User: What chemical problem does an antibody face at this site on the carrier domain-containing protein from Eubacterium sp.?

Target sequence: MDKIYDILRRIKDMEYSEETKLFSSGIMDSFDMVMLVNLLMDEYKIKVSPAHINLENFDTPKKINDYLSRRSPLPLNQV

Starting antibody Fv: VH: QVQLQESGGGLVNLGGSMTLSCVASGFDFSGYYMSWVRQTPEKTLELVAAIGRSSGNQYYPDTLKGRVTISRDNAKKTLYLQMSSLNFEDTALYYCARITSLKENTFYWGQGTTVTVSS VL: DIELTQSPPSLPVSLGDQVSISCRSSQSLDSSFGFIYLHWYLQKPGQSPKLVIYKVSKRSSGVPDRFSGSGSGTDFTLKISRVAAEDLGLYFCSQMGVYPFTFGSGTKLEIK

A model of the two together, with the target as the first chain:
Amino acid sequence: MDKIYDILRRIKDMEYSEETKLFSSGIMDSFDMVMLVNLLMDEYKIKVSPAHINLENFDTPKKINDYLSRRSPLPLNQV
Amino acid sequence: QVQLQESGGGLVNLGGSMTLSCVASGFDFSGYYMSWVRQTPEKTLELVAAIGRSSGNQYYPDTLKGRVTISRDNAKKTLYLQMSSLNFEDTALYYCARITSLKENTFYWGQGTTVTVSS
Amino acid sequence: DIELTQSPPSLPVSLGDQVSISCRSSQSLDSSFGFIYLHWYLQKPGQSPKLVIYKVSKRSSGVPDRFSGSGSGTDFTLKISRVAAEDLGLYFCSQMGVYPFTFGSGTKLEIK
């Protein structure tokens, strides 16, 4: 969660909670989502297909964390 | 009306450095992602850098990381591109471009400024 | 990086012709939003690029209805039903759905 909040503050510097509506609230727009996914792929060493880029997966920090937890990390990201 | 006016191009020696500027008007500058896109003499377009709104997270293609720096001064409504270690492949027309992000994710292009790298 | 390949690279025409320009991407551009950030720009001689079509098929403000766009997945087409003199120049497709954003190889529309 802390990494996700740090990445979100790079897009828009504000306070976030697990349930903050990022895109459906209008806080972030479609371009912010593209750049957010880029930062997440770089940090977590994963690939995110365009088909997975949606509100169900990305509209809150909790949803983003749950999505990332479902993805197998690349071997470099395993502890 | 939206205007983007680039300046600072010209002739530069191989291995040299330069800074390009873009003065923006007619829109809320700090509310938009901004970018630099270049067009080679062969007419190929390529993204050079992008910068986020307001405080501005910087984004670079892997091939240009370390040689370019994008920055913005929101008070002056001005976008900058610093380039170093210039080579012949950097010869291009450099466009300042606003990223229209609310619905379209499209570029709005300035007039361009030409950089020519010579030996 | 997503490569965008346009064909043909040059398209000689007579005024009034119907033409099509193809853009093929190296990866599918489909998204679950139902939007595809594939755009078309026209660069007239001596000018900067201007938006013609955005999100595959939507005309930019002021673009006449003789312009239309279509496609999905990896294959996209720009059509001009009656080429006018003001339509001549260099056409680029561009994708802004996946960073880094990329541009097509270009198609020059010119008089025979």
């Amino acid at each position: 969660m802390d990494k996700i909040y740090d990445i979100l503050r790079r897009i828009k510097d504000m306070e976030y909670s697990e349930e903050t509506k990022l895109f459906s609230s209008g806080i972030m727009d479609s371009f912010d989502m593209v750049m957010l996914v880029n930062l997440l792929m770089d940090e977590y060493k994963i690939k995110v297909s365009p088909a997975h880029i949606n509100l169900e997966n990305f509209d809150t920090p909790k949803k983003i964390n749950d999505y990332l937890s479902r993805r197998s990390p690349l071997p470099l990201n395993q502890v | 009306q939206v205007q983007l006016q680039e300046s600072g191009g010209g002739l530069v020696n191989l291995g040299g450095s330069m800074t390009l500027s873009c003065v923006a008007s007619g829109f809320d500058f700090s509310g938009y992602y901004m970018s630099w896109v270049r067009q080679t003499p062969e007419k190929t377009l390529e993204l050079v850098a992008a910068i986020g709104r307001s405080s501005g997270n910087q984004y670079y293609p892997d091939t240009l990381k370390g040689r370019v720096t994008i920055s913005r001064d929101n008070a002056k409504k001005t976008l900058y591109l610093q380039m170093s270690s210039l080579n012949f492949e950097d010869t291009a027309l450099y466009y300042c471009a606003r990223i229209t992000s609310l619905k379209e994710n499209t570029f709005y292009w300035g007039q361009g400024t030409t950089v020519t790298v010579s030996s | 990086d997503i490569e965008l390949t346009q064909s043909p690279p040059s398209l000689p025409v007579s005024l009034g012709d119907q033409v099509s320009i193809s853009c093929r991407s190296s990866q599918s551009l489909d998204s679950s939003f139902g939007f595809i950030y594939l755009h078309w720009y026209l660069q007239k001689p001596g000018q900067s690029p201007k938006l013609v079509i955005y999100k595959v098929s939507k005309r930019s403000s002021g673009v006449p209805d003789r312009f239309s766009g279509s496609g999905s997945g990896t294959d996209f087409t720009l059509k001009i039903s009656r080429v006018a003199a003001e339509d001549l120049g260099l056409y680029f497709c561009s994708q802004m759905g996946v960073y880094p954003f990329t541009f097509g190889s270009g198609t020059k529309l010119e008089i025979k």

Expert: The site is largely helical and mixes greasy side chains (F31, V34, M35) with charged ones (D29, D32, R10). A binder has to cover the first kind without leaving the second short of water or polar partners. All structures and binding effects here are computed, not measured. Numbering is sequential along each chain; antibody residues are marked heavy or light, and unmarked residues belong to the target.

User: What happens with heavy Y59->F, heavy I99->L and light Y37->G together?

Expert: Predicted affinity is about unchanged, so the starting design remains the current lead. Heavy F59 keeps the tyrosine's contacts with target M35 and L39 and adds N38, while heavy L99 rests on F31 as isoleucine does. Light G37 gives up only a marginal touch on S30.

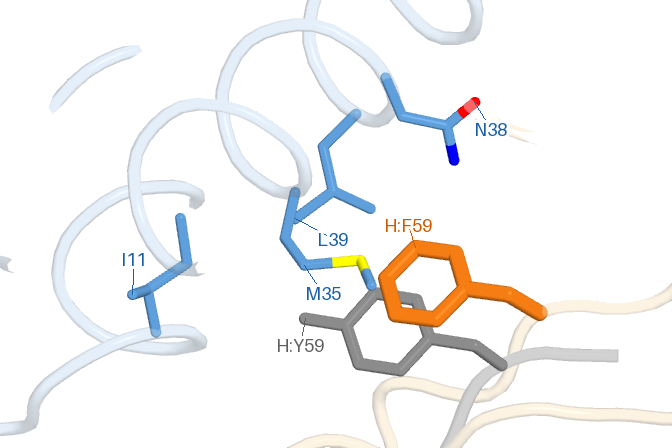
Heavy Y59->F near target M35, N38 and L39, with the old side chain gray, the new one orange and target residues blue. Each close-up shows one of several predicted models, with close polar atoms joined by dashes; a bond that most other predictions lack is treated as absent in the text.

User: How about heavy S101->Y with light F33->M?

Expert: The calculation disfavors this mutant. In the current lead, heavy S101 in CDR-H3 hydrogen-bonds to target D29 and S30, and light F33 in CDR-L1 lies against M33, I53, N54 and L55. Tyrosine may be too bulky for the serine's place, but the mutant's placement is too uncertain to tell.

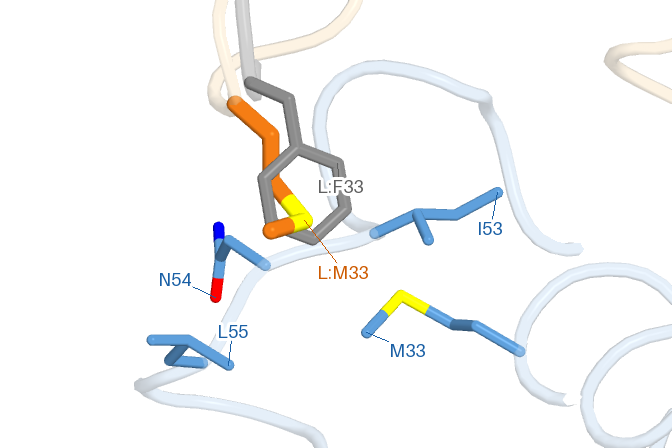
Light F33->M beside target M33, I53, N54 and L55.

User: And light S32->P with light G97->H?

Expert: Predicted affinity falls. Light S32 touches target A51 and hydrogen-bonds to the I53 backbone, whereas proline has no donor to offer. Histidine adds bulk where light G97 grazes V34. Either could matter, and no reliable binding geometry emerges.

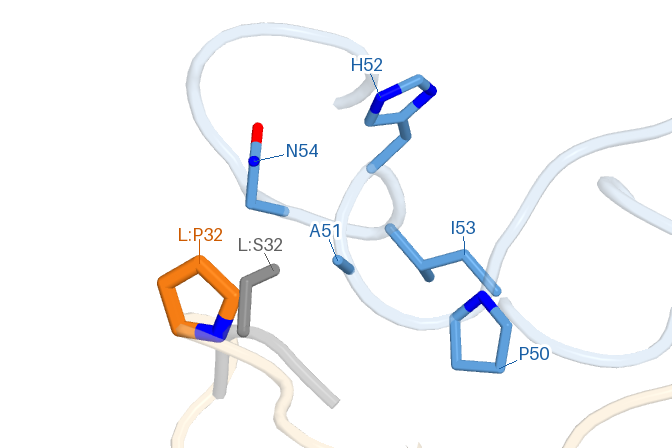
Light S32->P with the target stretch from P50 to N54.

User: What do light D30->Y and light S31->G do?

Expert: They leave predicted affinity about level and are not kept. Both original residues only brush the target around P50; tyrosine does likewise, and glycine makes no lasting contact. Light F33 trades target I53 for S30 and light M96 gains F31, which looks like a reshuffle without net benefit.

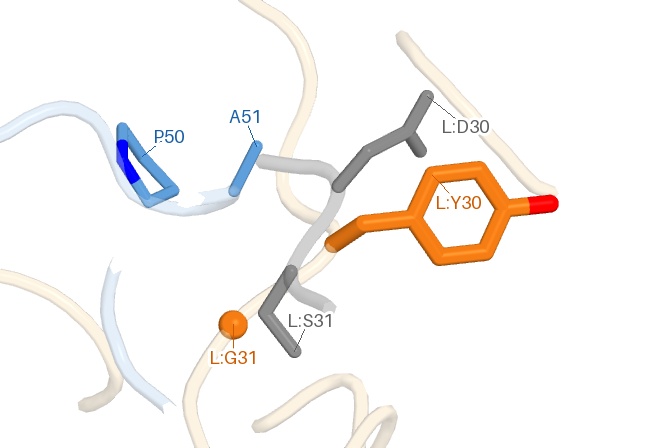
Light D30->Y and S31->G near target P50 and A51.

User: What about heavy Y33->R, N57->L and S101->G?

Expert: This mutant is expected to reduce affinity sharply, and its position on the target is unresolved. Heavy Y33 in CDR-H1 does two jobs, covering target F31 and M35 with its ring and hydrogen-bonding to D32. Arginine might pair with the aspartate but is a poor substitute for the ring. Heavy N57, against R10, and the hydrogen-bonding heavy S101 change too, so the cause is not isolated.

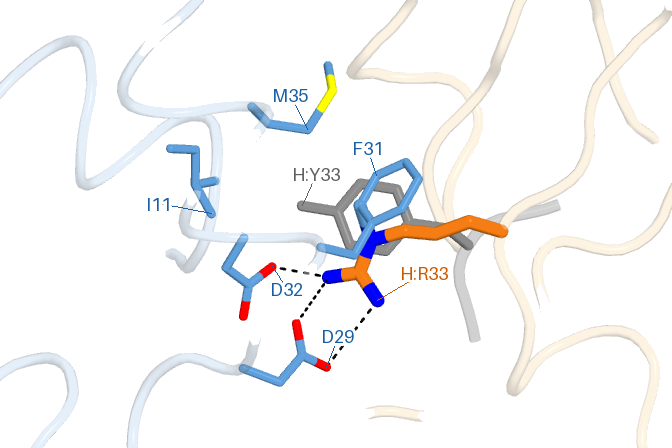
Heavy Y33->R among target I11, D29, F31, D32 and M35.

User: How does light M96->V with light F101->W fare?

Expert: Predicted affinity falls steeply. Light F101 in CDR-L3 fits against target F31, V34 and M35, with light M96 at the fringe of that patch. A larger ring and a branched neighbor could crowd it, though there is no trustworthy model of the complex to confirm this.

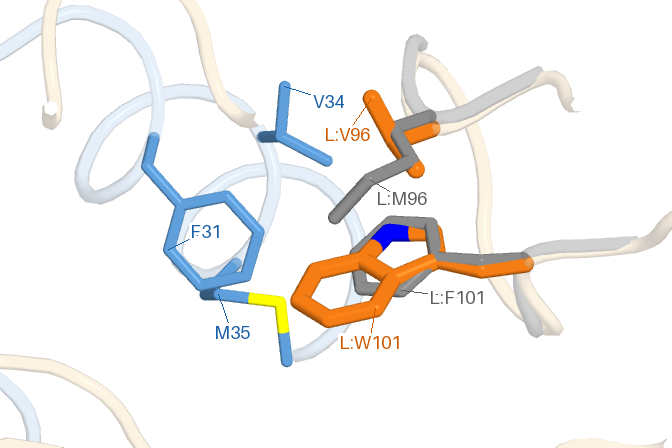
Light F101->W and M96->V, laid onto the earlier design's pose, by target F31, V34 and M35.

User: And light S31->T with light S32->E?

Expert: The pair is disfavored by the calculation. Light S31 scarcely reaches target P50, but glutamate replaces the light S32 hydroxyl near the I53 backbone with a longer, charged group. That may fit badly, although the mutant cannot be placed with confidence.

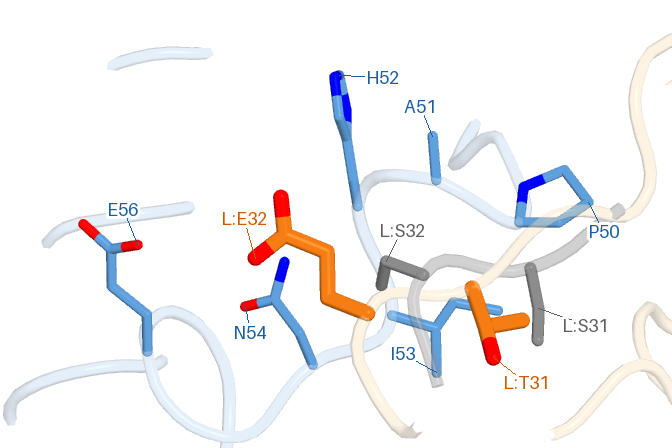
Light S32->E and S31->T near target P50 through N54, and E56.

User: What follows from heavy N57->K and N105->S?

Expert: They are expected to reduce affinity. Lysine puts a positive charge where heavy N57 meets target R10, so repulsion is plausible. Heavy N105, which hydrogen-bonds to S30 and touches F31, is also shortened. The new contacts are too uncertain to separate these effects.

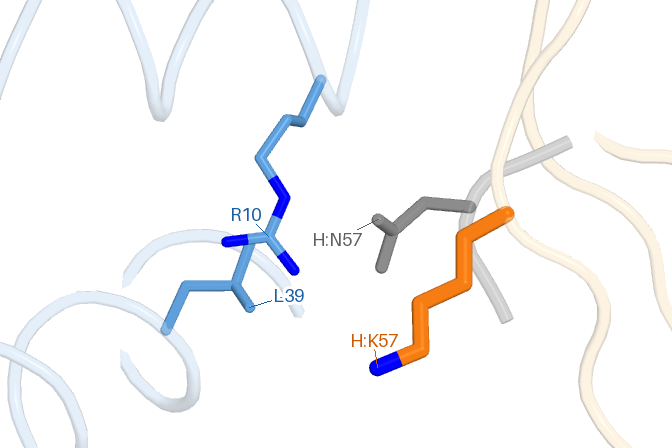
Heavy N57->K near target R10 and L39.

User: What about heavy Y33->P with light D30->K?

Expert: The calculation strongly disfavors them and finds no dependable arrangement. Proline removes the ring on target F31 and M35 and the hydroxyl that meets D32. Lysine reverses a charge that only skims P50 and A51, so the tyrosine is the likelier loss.

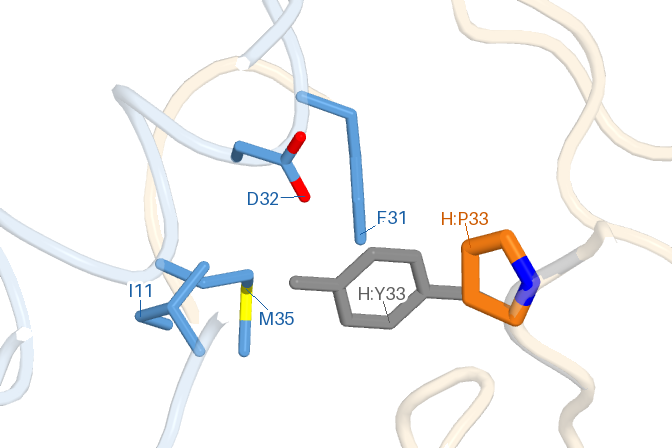
Heavy Y33->P, laid onto the earlier design's pose, with target I11, F31, D32 and M35.

User: How about heavy I99->L with light Y99->F?

Expert: Predicted affinity rises substantially, and this mutant becomes the current lead. Heavy L99 still sits on target F31. Light F99 in CDR-L3 keeps M35 and N38 and adds V34, so shedding the hydroxyl may let the ring settle onto a greasy surface. Heavy I99->L also appears in the neutral first mutant, which hints at the phenylalanine, but neither mutation is tested alone.

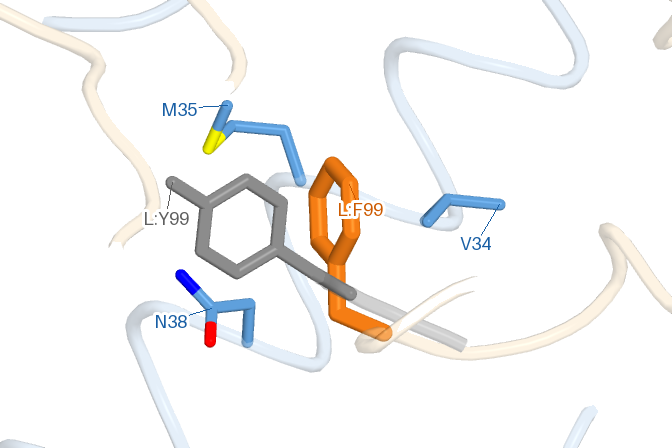
Light Y99->F against target V34, M35 and N38.

User: And light D30->P with light F33->L?

Expert: These are expected to enhance affinity greatly, and both join the current lead. Where aspartate hardly meets the target, light P30 nestles against P50 and I53. Light L33 keeps M33 but exchanges I53, N54 and L55 for F23, D29 and S30. Light S31 and S32 now form backbone-to-backbone hydrogen bonds with I53, suggesting that the pair reseats CDR-L1.

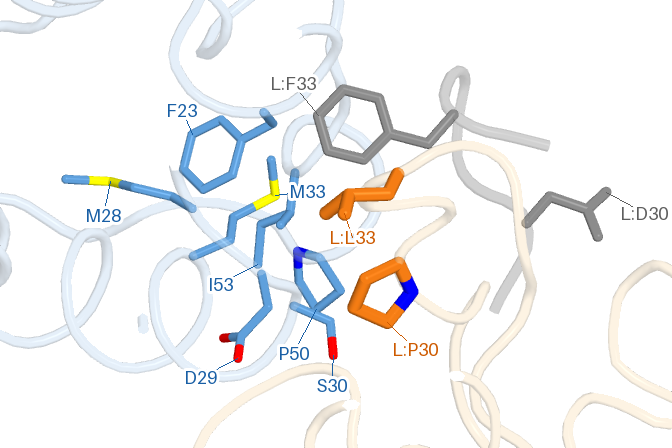
Light F33->L and D30->P, with the old binder laid onto the new pose, near target F23, D29, S30, M33, P50 and I53.

User: What do heavy Y33->A, light P30->V and light M96->L do?

Expert: Predicted affinity falls a long way. Heavy A33 retains target F31 but loses M35 and the D32 hydrogen bond. Light V30 moves from P50 and I53 to A51, and light L96 leaves F31. The hydrogen bonds from heavy N57 to R10 and from light S31 to I53 also disappear, so the damage appears spread over both chains.

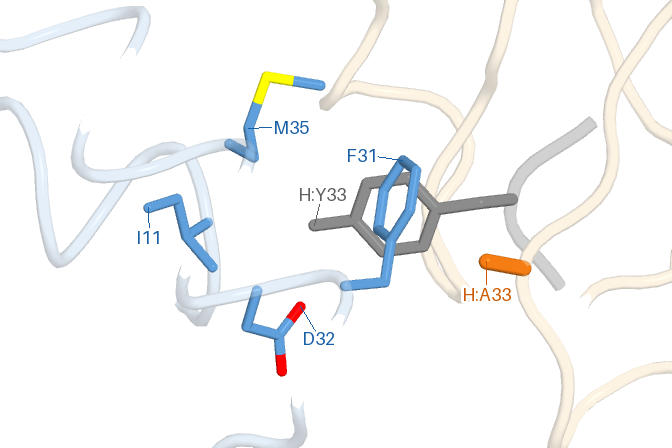
Heavy Y33->A facing target I11, F31, D32 and M35.

User: What about heavy S54->Y, T100->F and N105->Q?

Expert: This mutant is heavily disfavored by the calculation. Neither new ring finds much to do: heavy Y54 loses the serine's faint contact with target R10, and heavy F100 only grazes F31, as threonine does. Heavy Q105 preserves the S30 hydrogen bond, while heavy N57 loses M35 and its bond to the R10 backbone. These shifts do not fully explain so large a drop.

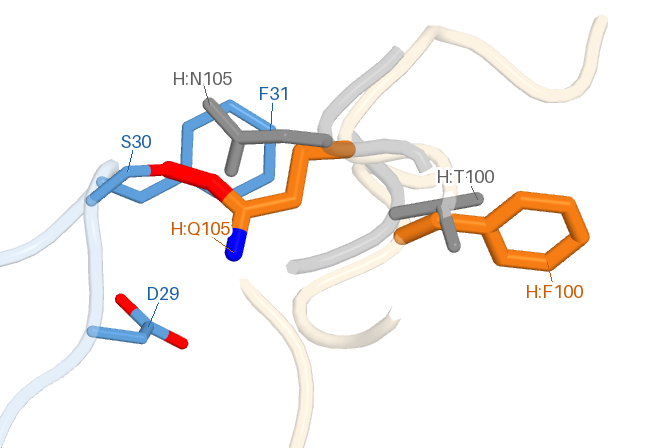
Heavy N105->Q and T100->F near target D29, S30 and F31.

User: And heavy N57->A with light F101->L?

Expert: Predicted affinity holds roughly steady, and the current lead stays. Heavy A57 keeps target M35 but cannot hydrogen-bond to R10; light L101 keeps F31 but loses V34. CDR-L1 also loses backbone bonds to I53 and L55. New contacts from heavy N105 to S30 and F31, and from light L33 to L55, may compensate.

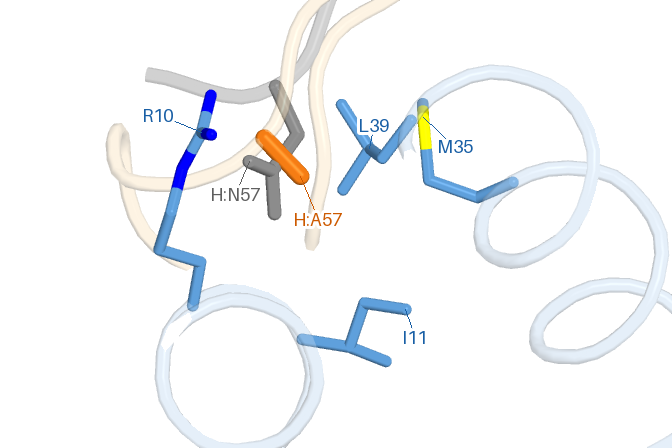
Heavy N57->A near target R10, I11, M35 and L39.

User: How do heavy G52->N, N57->A and N105->A fare?

Expert: The calculation favors them, and all three enter the current lead. Heavy G52 in CDR-H2 barely reaches target M35, whereas asparagine hydrogen-bonds to the backbone of R10 and I11. It plausibly takes over the anchoring role of heavy N57, whose alanine replacement stays on M35. The gain comes although heavy A105 gives up the S30 hydrogen bond and CDR-L1 loses its backbone bonds to I53 and L55.

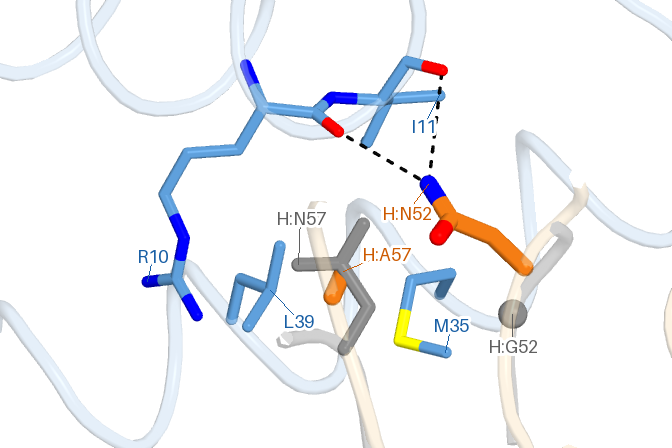
Heavy N57->A and G52->N beside target R10, I11, M35 and L39.

User: What about light S32->A with light G97->I?

Expert: No appreciable change in affinity is expected, so neither is kept. Light S32 makes only glancing contacts in the current lead, and alanine still brushes target I53. Light I97 merely skims V34 and I53, while light P30 and V98 lose I53 and light L33 loses D29.

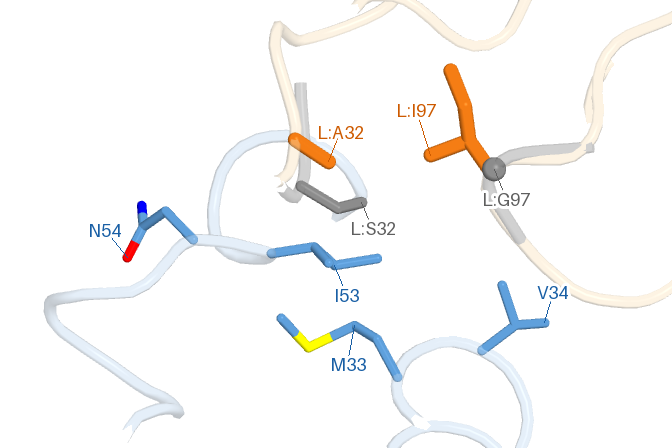
Light S32->A and G97->I near target M33, V34, I53 and N54.

User: Which design comes out best overall?

Expert: It carries heavy G52->N, N57->A, I99->L and N105->A with light D30->P, F33->L and Y99->F. Its predicted affinity is far above the starting design's, and its interface is modelled with confidence.

Final sequence: VH: QVQLQESGGGLVNLGGSMTLSCVASGFDFSGYYMSWVRQTPEKTLELVAAINRSSGAQYYPDTLKGRVTISRDNAKKTLYLQMSSLNFEDTALYYCARLTSLKEATFYWGQGTTVTVSS VL: DIELTQSPPSLPVSLGDQVSISCRSSQSLPSSLGFIYLHWYLQKPGQSPKLVIYKVSKRSSGVPDRFSGSGSGTDFTLKISRVAAEDLGLYFCSQMGVFPFTFGSGTKLEIK

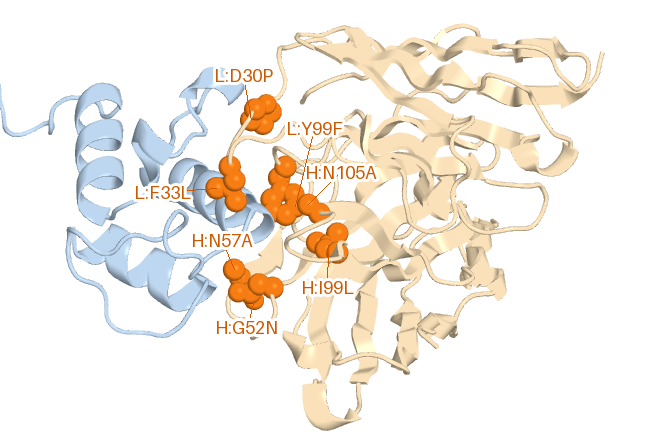
The whole final complex, target pale blue and binder pale orange, with side chains that differ from the start as orange spheres.

User: So what does this target want from a binder?

Expert: The predictions favor nonpolar cover for target F31, V34 and M35, supplied by heavy L99 and light M96, F99 and F101. Heavy Y33 links that core to the acidic edge, hydrogen-bonding to D32, while heavy R53 forms salt bridges with D29 and D32. On one flank, they favor heavy N52 reaching the backbone of R10 and I11, with a small residue at heavy 57. On the other, they favor compact nonpolar residues: light P30 against P50 and I53, and light L33 by F23 and M33.

They argue against replacing heavy Y33, since every mutant lacking it fares far worse. Also suspect are positive charge at heavy 57 near R10, proline or glutamate at light 32, and bulkier rings at heavy 54, 100 and 101 or light 101. Because the mutations always come in groups, these preferences are inferences from combinations.